Client: My target is the orange carotenoid protein from Leptolyngbya sp. FACHB-261. How does my starting minibinder sit on it?

Target: MASEKIDSSARAVEAFQQLDVDTQLALLWFIYTQVRGPVHPSSPSVASPEVADGLIEQIRQMPEAQQLEAQREIVGRVDTPISREYGALSANTKLTFWHHLAQEIDQGKLIAFPDNYKLKPEAQNLMAAIQSLDYGLQIQALRDAVVSMGSDPQAVSKLIDPQPSQPL

Starting design: MKKLKNLLRAFYFLKFMAQMTDKEEKEYDKLSEKFKKEGKKDEKAYEKYNKKLNKLYKKIPKKFEKDFKKFEKRLEK

Computed backbone of the complex, before any changes:
Amino acid sequence: MASEKIDSSARAVEAFQQLDVDTQLALLWFIYTQVRGPVHPSSPSVASPEVADGLIEQIRQMPEAQQLEAQREIVGRVDTPISREYGALSANTKLTFWHHLAQEIDQGKLIAFPDNYKLKPEAQNLMAAIQSLDYGLQIQALRDAVVSMGSDPQAVSKLIDPQPSQPL
Amino acid sequence: MKKLKNLLRAFYFLKFMAQMTDKEEKEYDKLSEKFKKEGKKDEKAYEKYNKKLNKLYKKIPKKFEKDFKKFEKRLEK
């Protein structure tokens, strides 16, 4: 069967979401390490930066093994308290979350993702496919991938009483 | 590394998108949805919505232009 061509941001996000969770994280952190530089510590902005920083504080307080697992839960859209908190953030606050989390990892405040992790061929192919899109579509795909992370608290509240039913 | 340059530029741009006002975010979401649905129908529709999105992108980066130019110079080496 012929492989599906990625010619839109929506298809790029779908392809990203089909990667296994560790590959999604590896790709995110690979791209971040390539753009890394002295980014100013953000002051409070129009988004809810206190909410993003509060979520990062919760993760920082976890044992190191759980810090990375929290990230897996967010990108994998697992229905956990951390993932639901992320899902409830505005789009801009979700972007701020990853930016600030990356800064704290660079400062040694959180465990770093292994920098010797090899990207699987499908992640490399996805990067190449995104690069072939017009610049605006690349921005759209990257933003939508981040915004789509986290569990959807609205879908949970529509179907079930809003109770913390995840990890029991 | 040169193939990654535009992707890295696009990812870095997300830093500035995090600074959008609520009104700018809603405007972006509307144009983004229309681009996804209408922009691939034909070349004229693509150019129409691409122009509107690029105009919005130019508004956002103006107050961060110095920082963005510094990043781009680092990529050029």

Consultant: All structures and outcomes here are computed predictions, untested by experiment. The binder's first helix lays L7, F11 and L14 against a largely hydrophobic surface that includes the target's I31, L95, M127 and L142. Its second helix makes salt bridges, from E25 and D29 to target R143 and from K36 to target D144. Its third reaches target D134 and G136, and its fourth lies by target V35.

Client: What happens in a trial of E25M with K36Y?

Consultant: It ranks worse, so the starting sequence remains the working design. In the second helix, M25 rests against target N92, and Y36 against target I6, L137 and Q140. The salt bridges to target R143 and D144 from these positions are gone, which suggests that nonpolar contact is a poor substitute for charge pairing here.

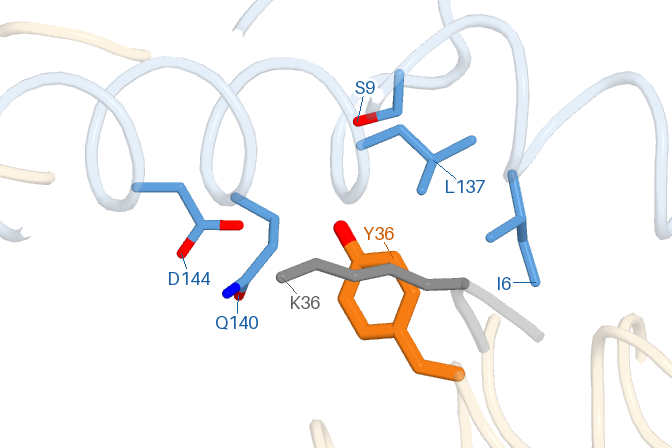
K36Y near target I6, L137, Q140 and D144, with the old side chain gray, the new one orange and target residues blue. In every panel, a dashed line is a polar contact in that particular model; the text follows the consensus of the predictions, so the two can differ.

Client: How about A10M and M20Y?

Consultant: The predicted effect is negative. M10 reaches target L142 but leaves Y135, while the binder's nearby L7 loses target I130, Q138 and L142, so methionine may crowd its neighbor. In the loop, Y20 keeps the backbone hydrogen bond to target N92.

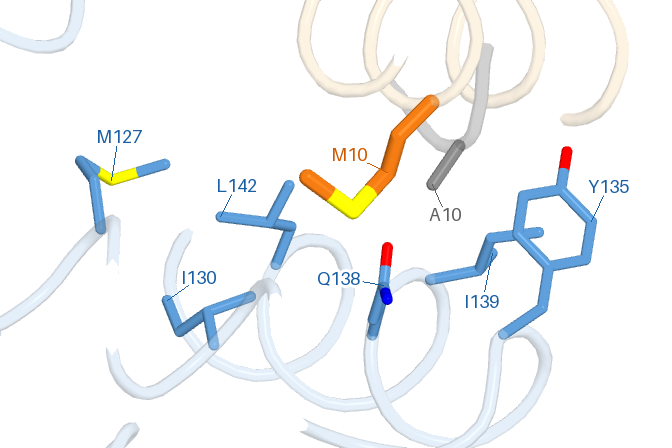
A10M among target Y135, Q138, I139 and L142.

Client: And L4E with F71E?

Consultant: The ranking is about level, and neither change is kept. Position 4 moves from target F30 to Q131. Position 71, in the fourth helix, leaves target V35 and only grazes R36. New contacts from binder K3 and N6 to target S132 and Y135 may offset the lost hydrophobic packing.

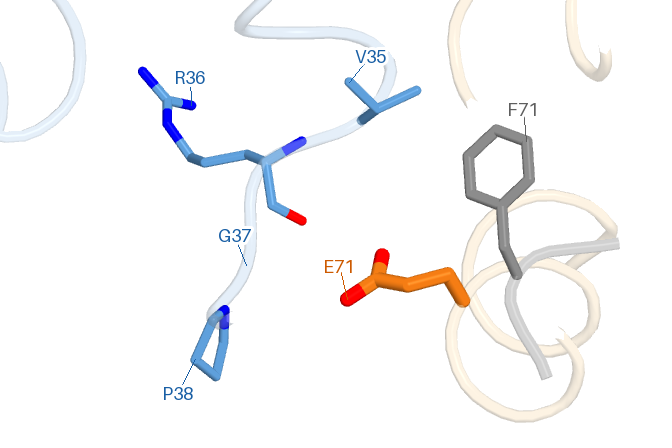
F71E beside target V35, R36, G37 and P38.

Client: What do A18G and R74W do?

Consultant: They give a better predicted binder, which becomes the working design. A18, late in the first helix, touches target L95, whereas G18 makes a backbone hydrogen bond to target T96, perhaps because glycine allows a closer approach. R74 bonds to the backbone of target V35 and R36, while W74 lies against P38, a natural partner for an aromatic ring. The binder's E43 also gains target M1 and A2. The credit cannot be divided between the changes.

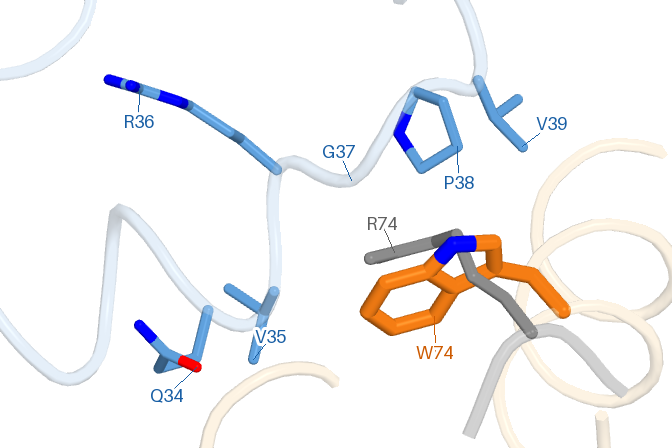
R74W by the target stretch from Q34 to V39.

Client: What comes of M17D and Y57K?

Consultant: That ranks far worse, and the binder has no reliable predicted placement. In the working design, M17 lies along target R143 and bonds through its backbone to N92, while Y57 in the third helix covers target G136 and I139. Putting charges in place of this packing is a plausible cause.

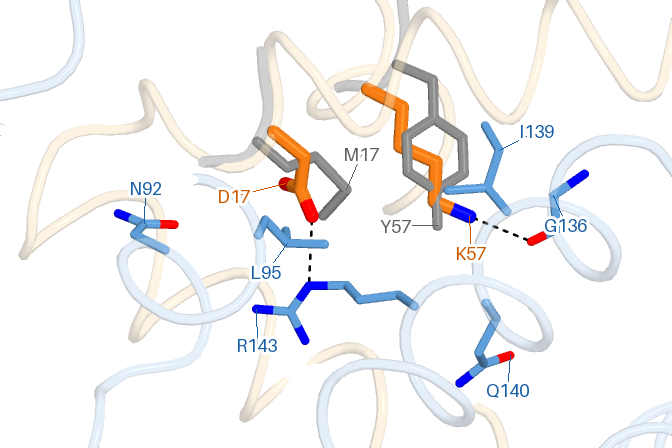
M17D and Y57K with target N92, G136, I139 and R143.

Client: Suppose the changes are L14Y and E25K.

Consultant: The predicted effect is strongly negative, with no dependable bound arrangement. Binder L14 normally fits among target L95, L142 and R143, where tyrosine may be too large. E25 hydrogen bonds to target N92 in the working design, and lysine would bring a positive charge near target R143.

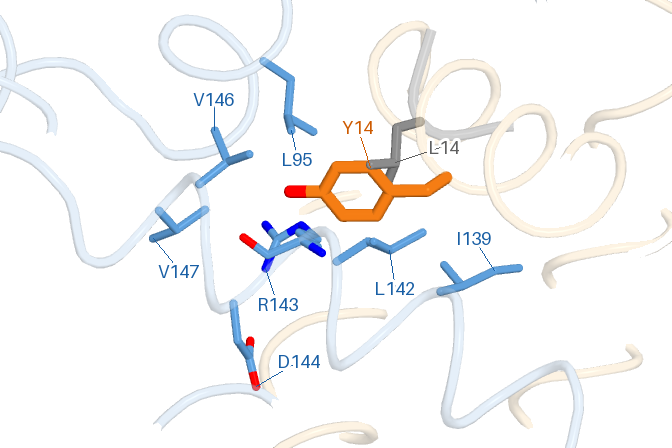
L14Y laid onto the earlier design's pose, near target L95, L142 and R143.

Client: How does D67E with W74Y fare?

Consultant: It makes no real difference, so the working design stands. In the fourth helix, D67 hydrogen bonds to target S42 and S43, while E67 finds no lasting partner. Y74 keeps target P38 and adds G37, suggesting that either aromatic ring can serve there.

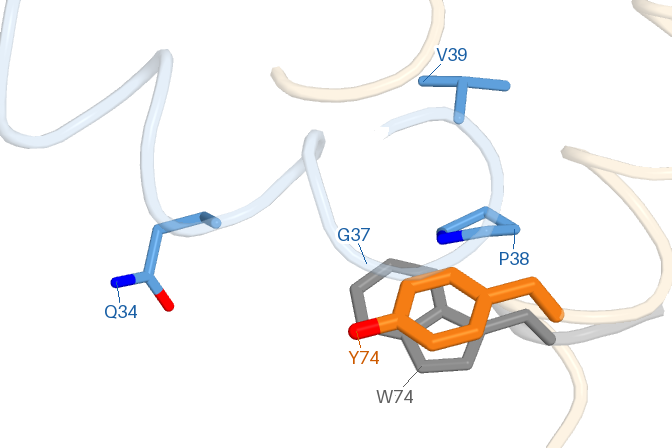
W74Y next to target Q34, G37, P38 and V39.

Client: What about L8A and Q19F?

Consultant: This is a much poorer predicted binder, and its position on the target is uncertain. Alanine shortens a side chain that rests on target Q34 and V35. Phenylalanine adds bulk where Q19 only skims target V46, A47 and T96. Either could unsettle the first helix.

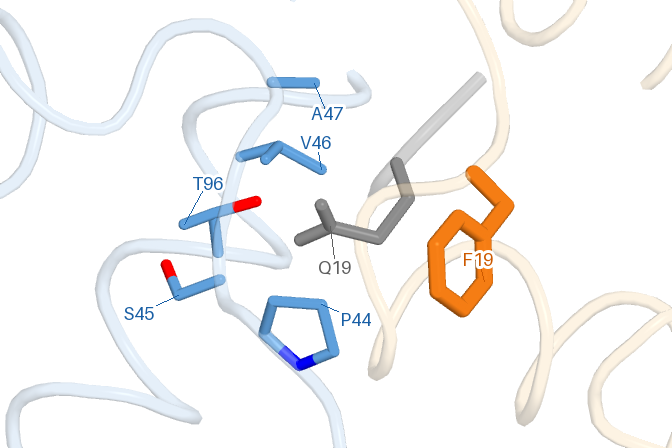
Q19F laid onto the earlier design's pose, near target S45, V46, A47 and T96.

Client: And a trial of L14E with E25D?

Consultant: It ranks far worse. E14 still touches target L142 and R143 but loses L95, and a charge among leucines is probably costly. The shorter D25 forms a salt bridge with target R143 but gives up the hydrogen bonds to N92. An added salt bridge does not guarantee a better design.

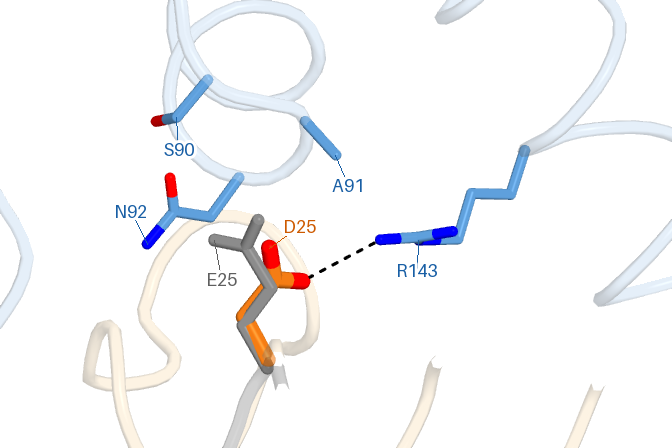
E25D with target S90, A91, N92 and R143.

Client: What if I pair E25S with D67T?

Consultant: The predicted effect is negative. S25 keeps a hydrogen bond to the side chain of target N92 but loses the backbone bond and packing, perhaps for lack of reach. T67 exchanges the bonds to target S42 and S43 for contact with P41.

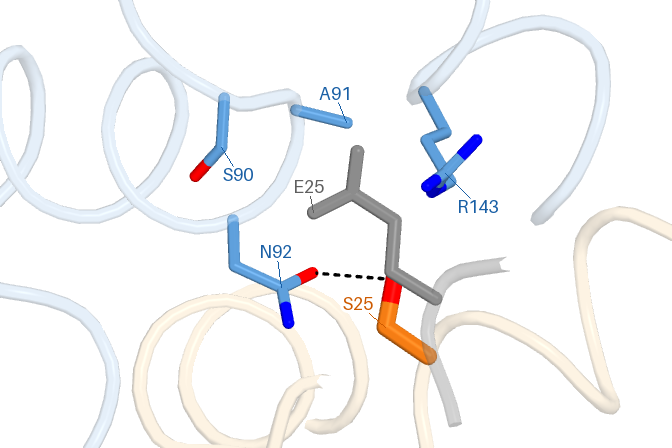
E25S near target A91, N92 and R143.

Client: How do Y57E and F71I compare?

Consultant: They rank worse than the working design. E57 scarcely reaches target G136 and I139, which tyrosine covers, and I71 shifts from target V35 to V39. Taken with the Y57K trial, this suggests that the patch prefers a ring to a charge, though neither trial isolates position 57.

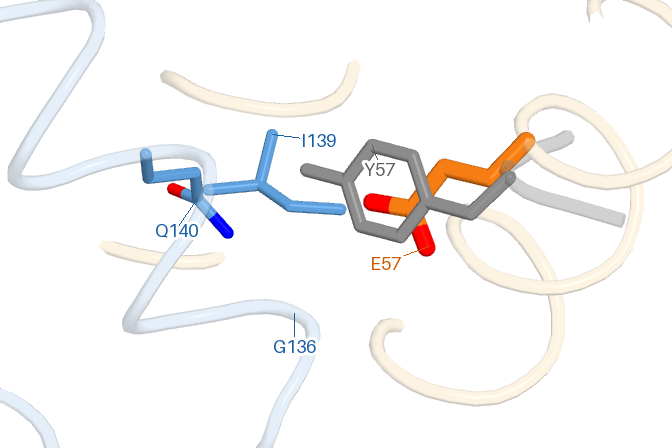
Y57E opposite target G136, I139 and Q140.

Client: What about K40E with F64L?

Consultant: The result is a much poorer predicted binder. K40 in the second helix lies on target S3 and I6 and forms a salt bridge with D7. E40 loses all this and just brushes target A10, plausibly repelled by that aspartate. Binder E43 also lets go of target A2. Position 64 makes only glancing contact before and after.

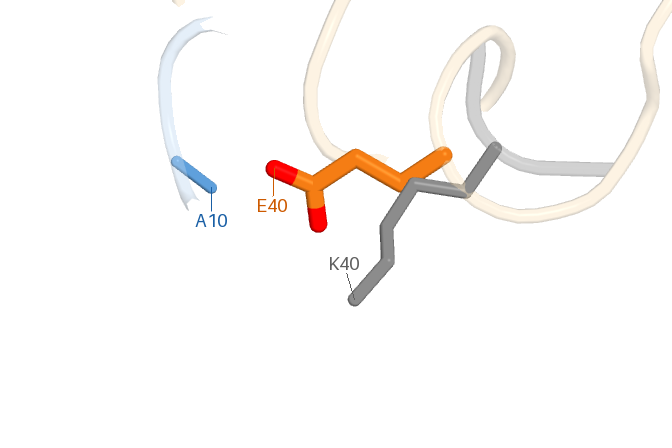
K40E near target A10, with the old binder laid onto the new pose.

Client: And L14F with F71L?

Consultant: That ranks far worse. F14 keeps target L95, L142 and R143 and adds V146, but binder L7 loses target I130 and L142, and binder L8 loses Q34. The ring may push the helix out of its fit. L71 also leaves target V35, although that contact disappears with F71E too, in a trial that ranks level.

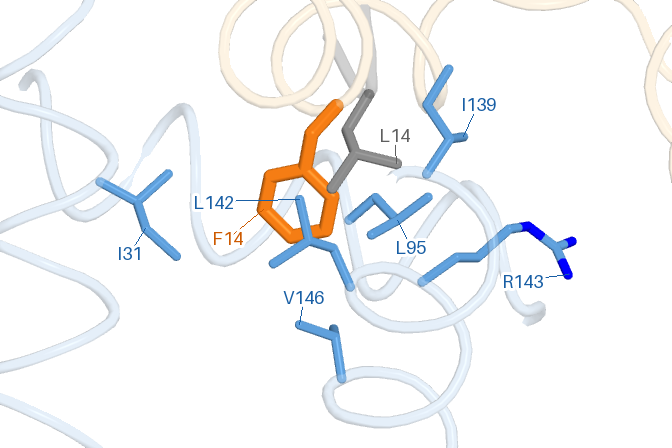
L14F among target L95, L142, R143 and V146.

Client: What does L7F with D67E give?

Consultant: A better predicted binder, and both changes join the working design. F7 retains target M127, I130, Q131 and L142 and adds I31, though the backbone bond to Q138 goes. E67 again has no stable partner. Since D67E also appears in a level trial, fuller filling of this hydrophobic pocket is the likelier explanation, but L7F is never tested alone.

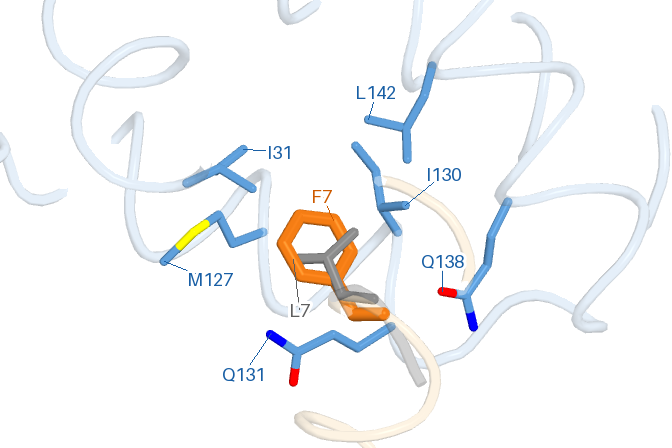
L7F among target I31, M127, I130, Q131 and L142.

Client: How about K36R and G39A?

Consultant: The predicted effect is strongly negative. R36 keeps the positive charge but loses lysine's salt bridge to target D144 and its packing on Q140, so side-chain shape may matter too. Position 39 lightly touches target A2 and I6 either way, and the contacts do not fully explain so large a drop.

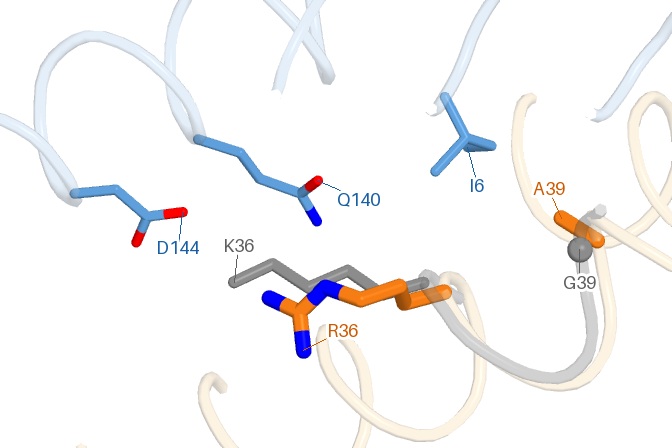
K36R and G39A with target I6, Q140 and D144.

Client: And N6Q with E38D?

Consultant: The pair ranks worse. Q6 settles against target Y135, which N6 only grazes, and binder position 38 has no persistent target contact in either form. The contacts offer no explanation for this result.

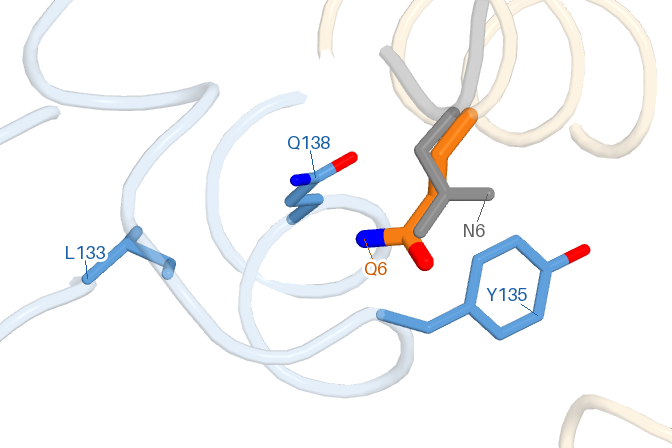
N6Q beside target L133, Y135 and Q138.

Client: Which design is best overall?

Consultant: The one carrying L7F, A18G, D67E and R74W. It ranks far better than the start, with a confidently predicted interface.

Final design: MKKLKNFLRAFYFLKFMGQMTDKEEKEYDKLSEKFKKEGKKDEKAYEKYNKKLNKLYKKIPKKFEKEFKKFEKWLEK

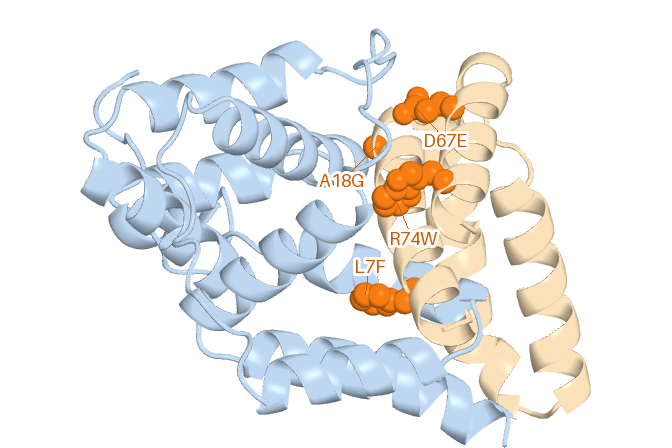
The whole final complex, with the target pale blue, the binder pale orange and side chains that differ from the start as orange spheres.

Client: So what does this target want from a binder?

Consultant: The predictions favor a closely fitted hydrophobic first helix, with binder F7 filling the pocket by target I31 and M127, L8 and F11 against target V35, and L14 between target L95 and L142. Every trial that puts a ring or a charge at 14 ranks far worse. Around that core, they favor binder M17 and Y57 on target I139, glycine at 18 near target T96, and an aromatic at 74 on target P38.

On the polar side, the preferred design pairs binder E25 with target N92, D29 with R143, K36 with D144 and K40 with D7. Since all changes come in pairs, these preferences are inferences. They argue against adding bulk at binder positions 10 and 19, trimming L8, charging 17 or 57, and replacing E25, K36 or K40, even with a residue of the same charge.